Researcher: An aspartate sits amid the glutamates of an exposed strand in our target, a DUF2283 domain-containing protein from the TACK group. The binder is an antibody Fv.

Target sequence: MDKVTLSLEKIDLDYDEEADVLYISFGEPREAEDSVEVEDGVIYRITNNEVVGITITDFKTRTLKPR

Starting design: VH: EVQLVESGGGLVQPGGSLRLSCAASGFTFSNYRMNWVRQAPGKGLEWVGEIGTKVLGSTTHYAESVKGRFTISRDDSKNSLYLQMNSLKTEDTAVYYCARAILPDDPRLPLQYYFDPWGQGTTVTVSS VL: DIVMTQTPLSLSVTPGQPASISCKSSQSLRYRKIGTLLNWVLQKPGQSPQRLIYEVSNRASGVPDRFSGSGSGTDFTLKISRVEAEDVGVYYCMQDLSLYTFGQGTKLEIK

The two are predicted to dock like this:
């Protein structure tokens, strides 16, 4: 319902190869106040209506659909 | 200082209604999921329901034992959480706590919520 | 619904001695290889509940290091290495994989 914002000025990627999880962080490191699974295995971390991170599980093993 | 204070408890007859309030202070209330948890006399804790943040649609979820009878709402402008209880039964007799759901300071634990703080509770007695 | 079962339901311990509380869930609490969604909560006599342990083994701020949590999948344990008088109360495990469910509670008393 309400709009969330996203800053693309700094993007940090951290891949956990053992778990096959990609952690994406936006901007300066910040604590999250809320999180939500927006798709199966994709989690947004939110602070002050801003997406501060995305967690993508099963990152390499995901099946990509044809265009 | 982070604080939650419940109010509105009392004595009510079966089939009646009661509205509980939880006043929040010391944090940005609108940014956090909020919960109600109850404890019947001499019994353990029972989760009642949650309400999400406005940005995520203020979505509510309820324990099966209260679904259809209880409604959680929030008013972010008043830093307040509410529990509307209808069609009350004697088994709804309990101390009712509000609790803030909080994430750990670790981005690798994105869905690990715990409750902090809890309020002091307000007592609801459903009796003839 | 995920059922959380605690044993024992009551525990009487001499001060200075260890205590151990078991919590078993009806299904795995592991979420997608990134975490295990199990918490411990303490309710001291006459007080509201308070956080104790999150994500199986992480102590909440202010919790003494004599408290430790362990376990995986469906089997979890809370240990107190040396019980002190202020540790009396009821200990609950809680899952947050699918909404929230508490165990029945384990009452810890001093002998």
């Amino acid at each position: 319902m309400d709009k969330v914002t996203l800053s693309l000025e700094k993007i940090d990627l951290d891949y956990d190869e053992e778990a096959d999880v990609l952690y994406i962080s936006f901007g300066e490191p910040r604590e999250a106040e809320d999180s939500v699974e927006v798709e199966d295995g994709v989690i947004y971390r939110i602070t002050n209506n801003e997406v501060v991170g995305i967690t993508i599980t099963d990152f390499k093993t995901r099946t990509l659909k044809p265009r | 200082e982070v604080q939650l204070v419940e109010s509105g408890g009392g004595l009510v007859q079966p089939g009646g209604s009661l509205r509980l309030s939880c006043a929040a202070s010391g944090f940005t209330f609108s940014n956090y999921r909020m919960n109600w948890v109850r404890q019947a006399p001499g019994k353990g804790l029972e989760w009642v329901g949650e309400i999400g943040t406005k940005v995520l649609g203020s979505t509510t979820h309820y324990a099966e034992s209260v679904k259809g009878r209880f409604t959680i709402s929030r008013d972010d402008s008043k830093n307040s959480l509410y529990l509307q209880m209808n069609s009350l039964k004697t088994e709804d007799t309990a101390v009712y706590y509000c609790a803030r759901a909080i994430l750990p300071d670790d981005p690798r634990l994105p869905l690990q919520y715990y409750f902090d703080p809890w309020g002091q509770g307000t007592t609801v007695t459903v009796s003839s | 619904d995920i059922v959380m079962t605690q044993t024992p339901l009551s525990l009487s311990v001499t001060p200075g001695q260890p205590a151990s509380i078991s919590c078993k869930s009806s299904q795995s609490l592991r979420y997608r290889k990134i975490g295990t969604l199990l918490n411990w909560v303490l309710q001291k006599p006459g007080q509201s509940p308070q956080r104790l342990i999150y994500e199986v083994s992480n102590r909440a701020s202010g919790v003494p290091d004599r408290f430790s949590g362990s376990g995986s999948g469906t089997d979890f344990t809370l240990k107190i290495s040396r019980v002190e008088a202020e540790d009396v109360g009821v200990y609950y495990c809680m899952q947050d994989l699918s909404l929230y469910t508490f165990g029945q509670g384990t009452k810890l008393e001093i002998k």

Modeller: That aspartate is Asp34. Target residues carry no prefix, while H: and L: mark the binder's heavy and light chains, each numbered sequentially. All structures and binding changes here are computed, not measured, and reflect how a structure predictor rates each variant's interface. Each step mutates the best design so far, the incumbent, and is compared with it.

Researcher: What does H:Thr53Arg do in CDR-H2?

Modeller: It ranks worse. The threonine hydrogen-bonds to Asp34, whereas the arginine forms salt bridges with Glu33 and Asp34. Those look favorable, so the contacts don't explain the drop.

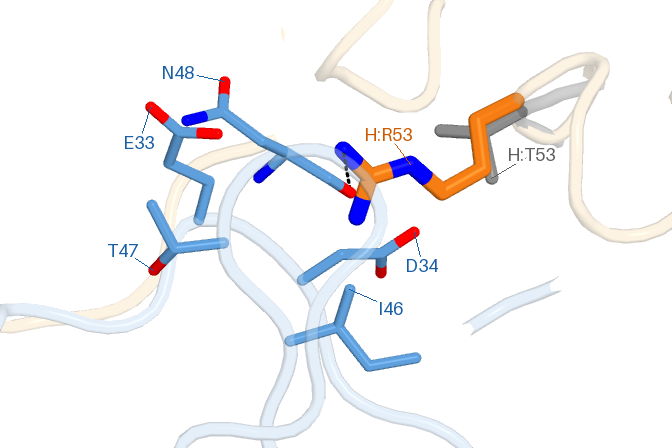
H:Thr53Arg near Glu33, Asp34 and Asn48, with the old side chain gray, the new one orange and target residues blue. These views use one predicted model apiece and draw its polar contacts as dashes; the text counts only contacts that most of the models share.

Researcher: And H:Tyr32Trp/H:Leu56Arg, across CDR-H1 and CDR-H2?

Modeller: The modelled interaction gets far weaker. In the incumbent, H:Tyr32 rests against Glu33 and H:Leu56 against Val36. The variant cannot be placed reliably. A charge beside hydrophobic Val36 may be costly, but this step doesn't separate the mutations.

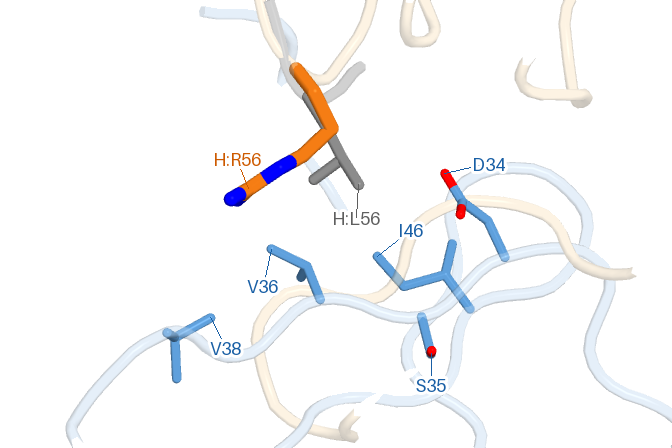
H:Leu56Arg laid onto the earlier design's pose, near Val36, Val38 and Ile46.

Researcher: How about H:Leu103Ile/L:Arg32Ser, in CDR-H3 and CDR-L1?

Modeller: The pair is predicted to impair binding. H:Leu103 lies against Ala32 and Asp34, and L:Arg32 forms salt bridges with Glu37 and Asp40. The new pose is uncertain, but serine cannot supply that charge, and isoleucine's branching may fit less well.

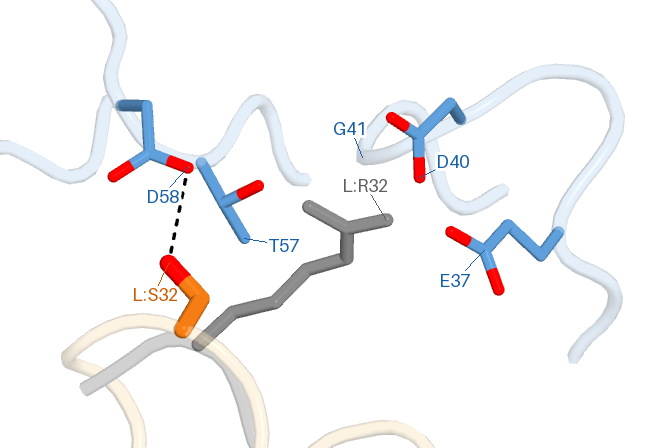
L:Arg32Ser beside Glu37, Asp40 and Thr57.

Researcher: What happens with H:Tyr32Lys/H:Arg108Asn?

Modeller: It is expected to hurt. It replaces the ring against Glu33 and the CDR-H3 arginine that pairs with Asp14 and Asp16 while leaning on Tyr23. No dependable pose emerges, so lost charge pairing is only a plausible cause.

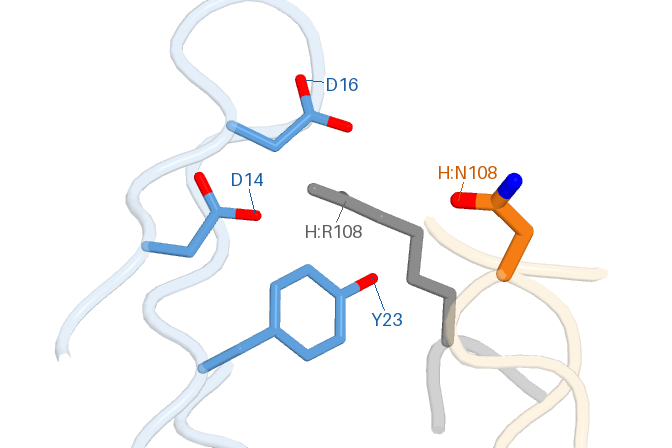
H:Arg108Asn with Asp14, Asp16 and Tyr23.

Researcher: And next door, H:Pro107Tyr?

Modeller: That is predicted to improve binding, and it becomes the incumbent. Proline only grazes Tyr23, Arg45 and Thr55. Tyrosine packs against Asp14, Tyr23 and Arg45 and hydrogen-bonds to Asp14. Its ring probably fills underused space while bringing a hydroxyl to the acid.

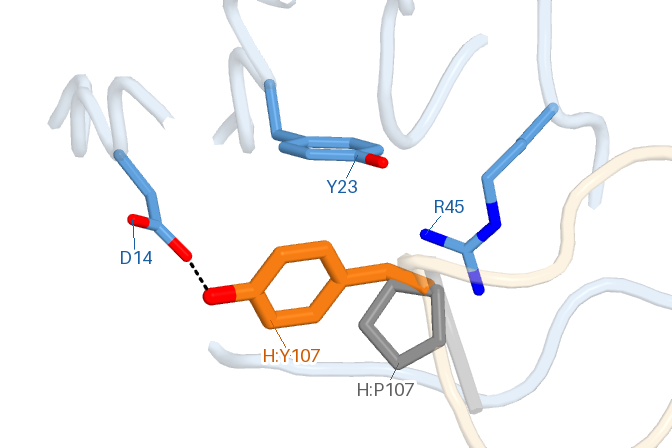
H:Pro107Tyr with Asp14, Tyr23 and Arg45.

Researcher: How does H:Val55Ser/H:Arg108Tyr compare?

Modeller: It ranks far worse. H:Val55, in CDR-H2, touches Asp2 and Asn49 and shares a backbone hydrogen bond with Asp2, while H:Arg108 pairs with Asp14 and Asp16. The variant's placement is unreliable. Reduced packing, lost charge or both could be responsible.

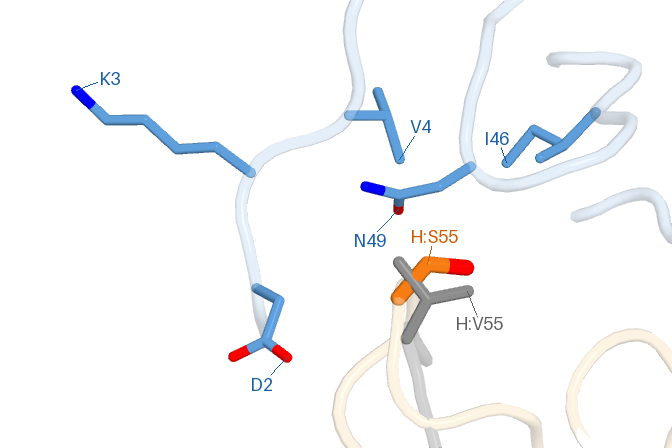
H:Val55Ser near Asp2, Val4 and Asn49.

Researcher: What about H:Asp105Arg/H:Tyr114Gln, both in CDR-H3?

Modeller: The modelled interaction gets stronger, and both are carried forward. H:Asp105 holds a negative charge close to Glu31, whereas arginine touches that residue without the repulsion. Neither residue at H:114 makes steady target contact. Relieving the repulsion is a plausible reason, though it isn't isolated, and some contacts disappear, including H:Thr53's bond to Asp34 and L:Arg32's bridge to Glu37.

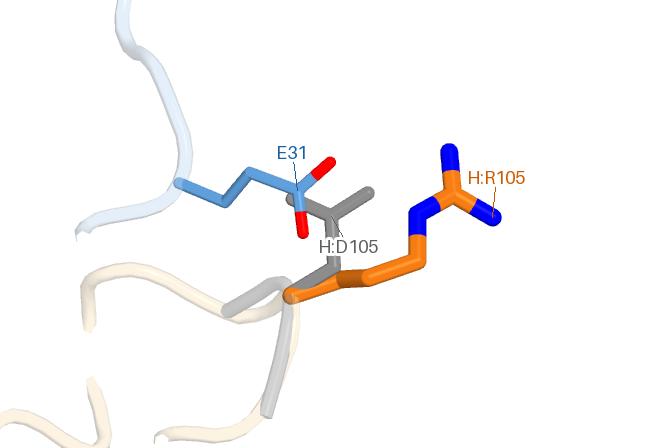
H:Asp105Arg beside Glu31.

Researcher: What if that side chain goes altogether, with H:Arg105Gly?

Modeller: The ranking is about the same, so the arginine stays. Glycine scarcely reaches Glu31, which suggests that packing there matters little and that removing the acid may count for more than adding a base.

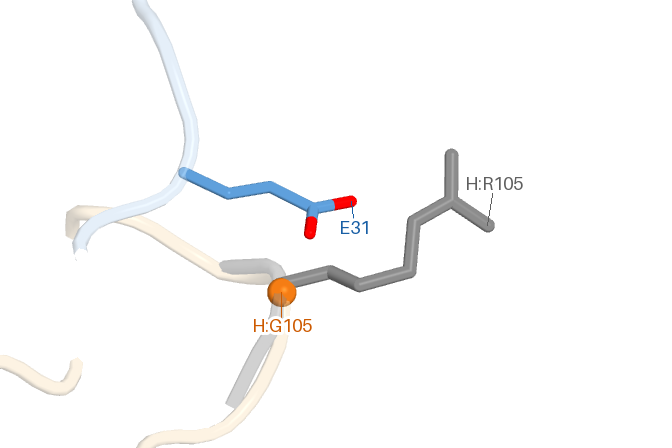
H:Arg105Gly beside Glu31.

Researcher: In CDR-L1, what comes of L:Lys33Ile/L:Ile34Arg?

Modeller: Binding is predicted to weaken. L:Lys33 rests on Ala19, which isoleucine only brushes. L:Ile34 covers Val21 and Thr57, and arginine trades that for a salt bridge to Asp16, while H:Arg108 loses its own bridge there. The variant seems to give up packing merely to change Asp16's partner.

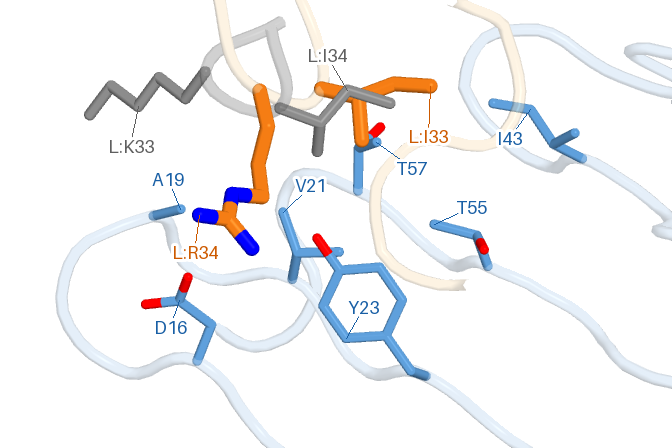
L:Lys33Ile/L:Ile34Arg near Asp16, Ala19, Val21 and Thr57.

Researcher: And H:Pro104His in CDR-H3?

Modeller: It ranks worse. Neither residue contacts the target steadily, and contacts with Asn48 and Asp2 even appear elsewhere, so the interface offers no explanation. Proline may help hold the loop's shape.

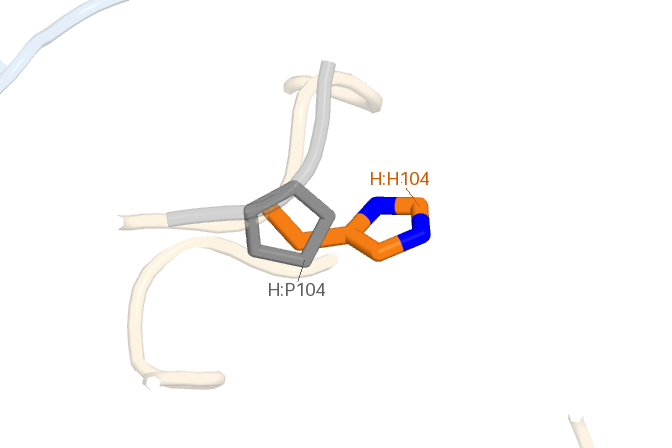
H:Pro104His, with no target residue close enough to draw.

Researcher: How does L:Arg32Lys/L:Asp96Ser fare?

Modeller: It is predicted to strengthen binding, and both mutations join the incumbent. L:Arg32 pairs with Asp40 and Asp58 but sits near the target's Arg62. Lysine keeps the Asp40 bridge and the packing on Gly41 and Thr57 without that like-charge approach. L:96, in CDR-L3, has no steady contact either way. Elsewhere, H:Thr53 regains its bond to Asp34, H:Val55 its backbone bond to Asp2, and L:Tyr31 its contact with Ile43. Either mutation could be responsible.

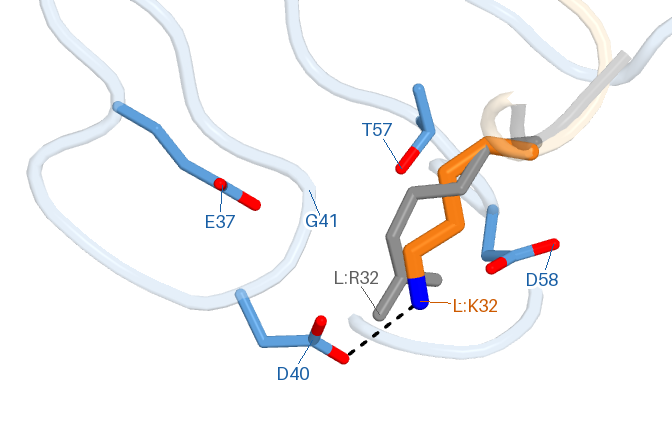
L:Arg32Lys near Asp40, Gly41, Thr57 and Asp58.

Researcher: What about H:Asn31Val/H:Arg105Phe?

Modeller: Predicted binding is essentially unchanged, and the incumbent stays. In CDR-H1, valine still touches Glu33 but lacks asparagine's hydrogen bond to Asn48. Phenylalanine lies against Glu31 without the salt bridge that H:Arg105 now makes. H:Thr53's bond to Asp34 also goes, so these polar contacts appear dispensable here.

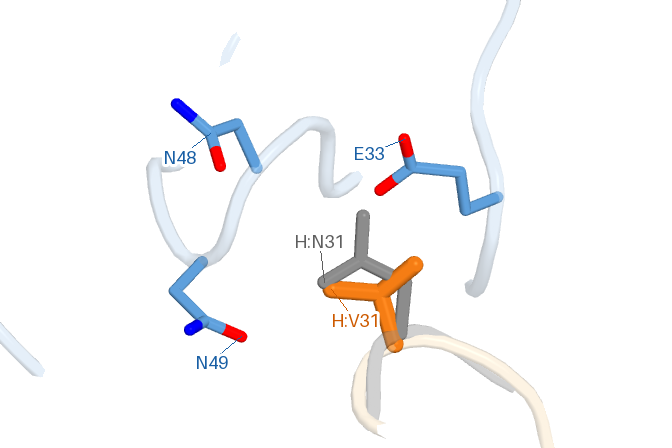
H:Asn31Val near Glu33, Asn48 and Asn49.

Researcher: And H:Arg33Trp, also in CDR-H1?

Modeller: It is expected to hurt badly. The arginine forms a salt bridge with Asp34 and hydrogen-bonds to the Ser35 backbone. Tryptophan bonds to Asp34 but provides neither the charge nor the backbone contact. As a lone mutation, it is good evidence that this position favors arginine's charged, hydrogen-donating tip.

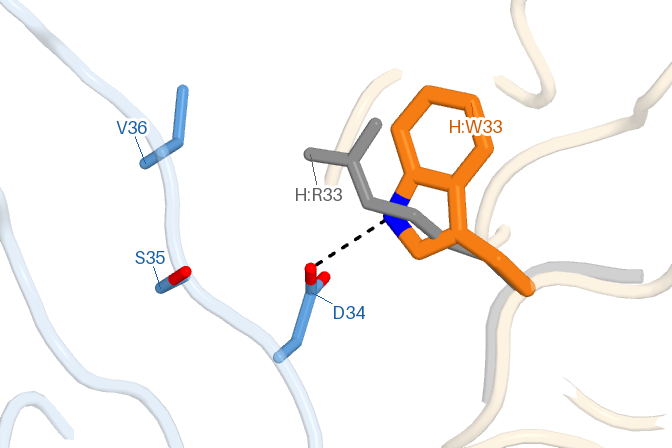
H:Arg33Trp with Asp34, Ser35 and Val36.

Researcher: What does H:Arg105Phe/L:Lys32Tyr give?

Modeller: A weaker modelled interaction. The rings keep contact, phenylalanine with Glu31 and tyrosine with Asp40, Gly41 and Thr57, but the salt bridges to Glu31 and Asp40 vanish. Since H:Arg105Phe is tolerated alongside H:Asn31Val, suspicion falls on losing the light-chain charge.

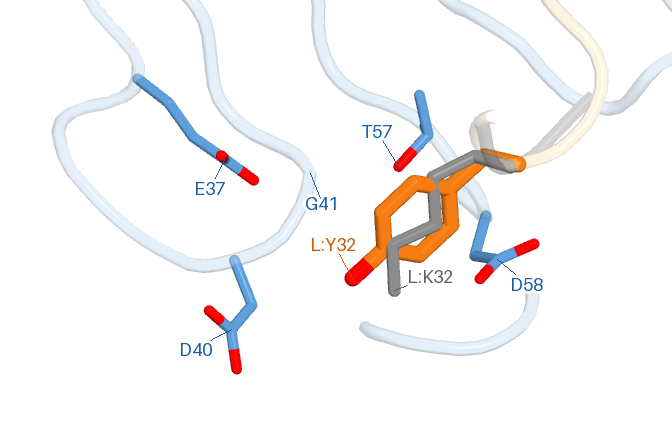
L:Lys32Tyr near Asp40, Gly41 and Thr57.

Researcher: How about H:Asn31Lys/H:Thr53Asn?

Modeller: That step ranks worse. Lysine adds a salt bridge to Glu33 and keeps the Asn48 bond, and H:Asn53 still bonds to Asp34. However, H:Tyr32 leaves Glu33, H:Leu56 leaves Met1, and H:Val55 loses its backbone bond to Asp2. Both larger replacements for H:Thr53 appear in poorer variants, hinting that extra bulk there fits badly.

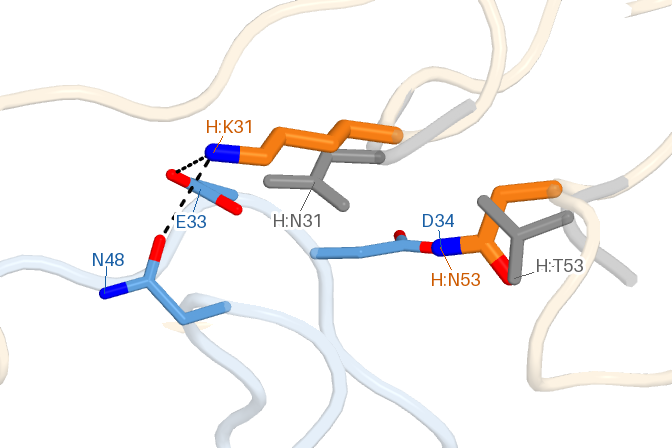
H:Asn31Lys/H:Thr53Asn with Glu33, Asp34 and Asn48.

Researcher: And H:Leu103His/H:Arg105Tyr?

Modeller: It is predicted to impair binding severely. Histidine keeps leucine's contacts with Ala32 and Asp34, reaches Glu33 and hydrogen-bonds to Ser35. Tyrosine touches Glu31 without a salt bridge. The loop's contacts shift: the backbone bond to Ser35 passes from H:Pro110 to H:Leu111, and H:Tyr107 stops packing against Asp14. Because H:105 accepts glycine and apparently phenylalanine, the polar histidine is the likelier cause, though it isn't tested alone.

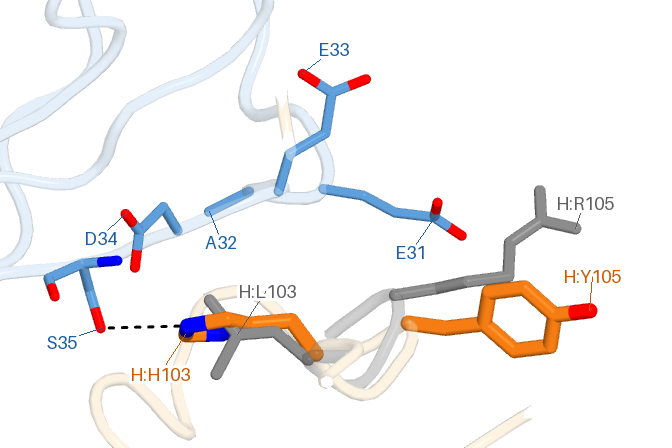
H:Leu103His/H:Arg105Tyr along the target from Glu31 to Ser35.

Researcher: What does H:Tyr32Trp do by itself?

Modeller: It ranks about level and isn't kept. Either ring lies against Glu33, although H:Thr53's bond to Asp34 is lost. This points toward H:Leu56Arg as the trouble in the earlier pair, with the caution that the incumbent has since changed.

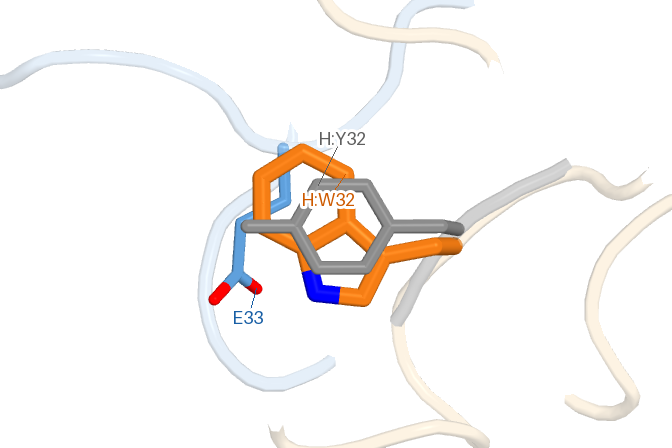
H:Tyr32Trp beside Glu33.

Researcher: And H:Tyr113Trp/L:Tyr31Thr, in CDR-H3 and CDR-L1?

Modeller: The pair is predicted to weaken binding. H:Tyr113 hydrogen-bonds to Asp34 and the Ser35 backbone, whereas tryptophan merely rests against Asp34. L:Tyr31 bonds to Glu37 and the Gly41 backbone and covers Ile43, while the shorter threonine makes no steady contact. Either loss could account for the result.

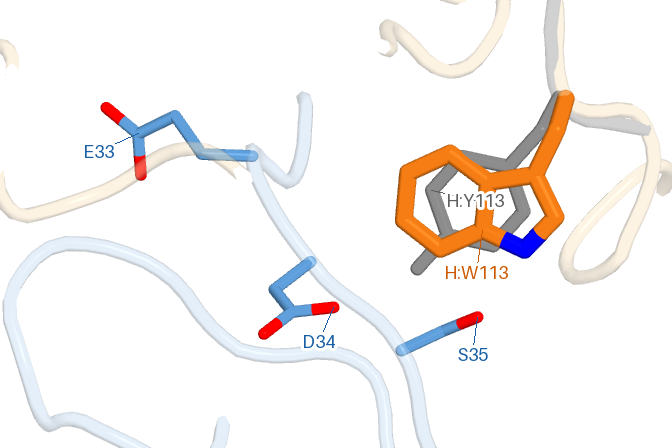
H:Tyr113Trp with Glu33, Asp34 and Ser35.

Researcher: Which design ranks best overall?

Modeller: The one carrying H:Asp105Arg/H:Pro107Tyr/H:Tyr114Gln/L:Arg32Lys/L:Asp96Ser. It ranks far better than the start, and its interface is predicted with confidence.

Final design: VH: EVQLVESGGGLVQPGGSLRLSCAASGFTFSNYRMNWVRQAPGKGLEWVGEIGTKVLGSTTHYAESVKGRFTISRDDSKNSLYLQMNSLKTEDTAVYYCARAILPRDYRLPLQYQFDPWGQGTTVTVSS VL: DIVMTQTPLSLSVTPGQPASISCKSSQSLRYKKIGTLLNWVLQKPGQSPQRLIYEVSNRASGVPDRFSGSGSGTDFTLKISRVEAEDVGVYYCMQSLSLYTFGQGTKLEIK

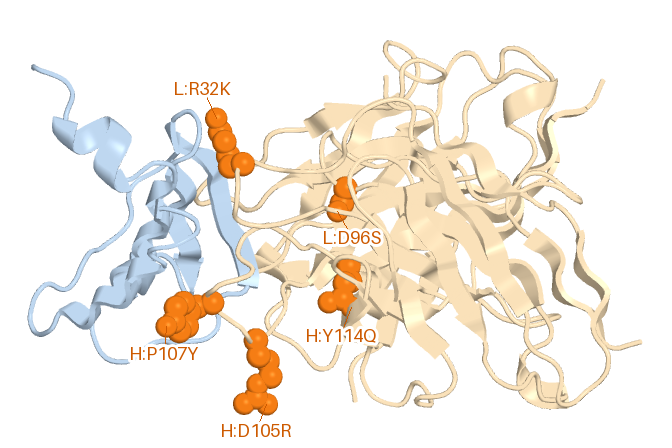
The whole final complex, with the target pale blue, the binder pale orange and side chains that differ from the start as orange spheres.

Researcher: So what does this target want from a binder?

Modeller: The predictions favor positive charges placed at particular acids, with packing around them. The clearest cases, each isolated by a single mutation, are H:Arg33 at Asp34 and the Ser35 backbone, and H:Tyr107, whose ring meets Tyr23 and Arg45 as it bonds to Asp14.

Paired mutations give more tentative support to H:Arg108 at Asp14 and Asp16, L:Lys32 at Asp40, and hydrogen-bonding tyrosines at H:113 and L:31. They also suggest keeping aliphatic side chains at H:55 and H:56 near the target's N-terminus and Val36, at H:103 against Ala32, and at L:34 against Val21. There is more freedom at H:32, which takes tyrosine or tryptophan, and at H:105, though an acid facing Glu31 is probably best avoided.

The predictions disfavor enlarging H:Thr53, replacing H:Pro104 with histidine, and trading hydrophobic packing for charge. Acidic as this surface is, several variants that add a salt bridge rank worse, so a new charge looks worthwhile only where the surrounding fit is preserved.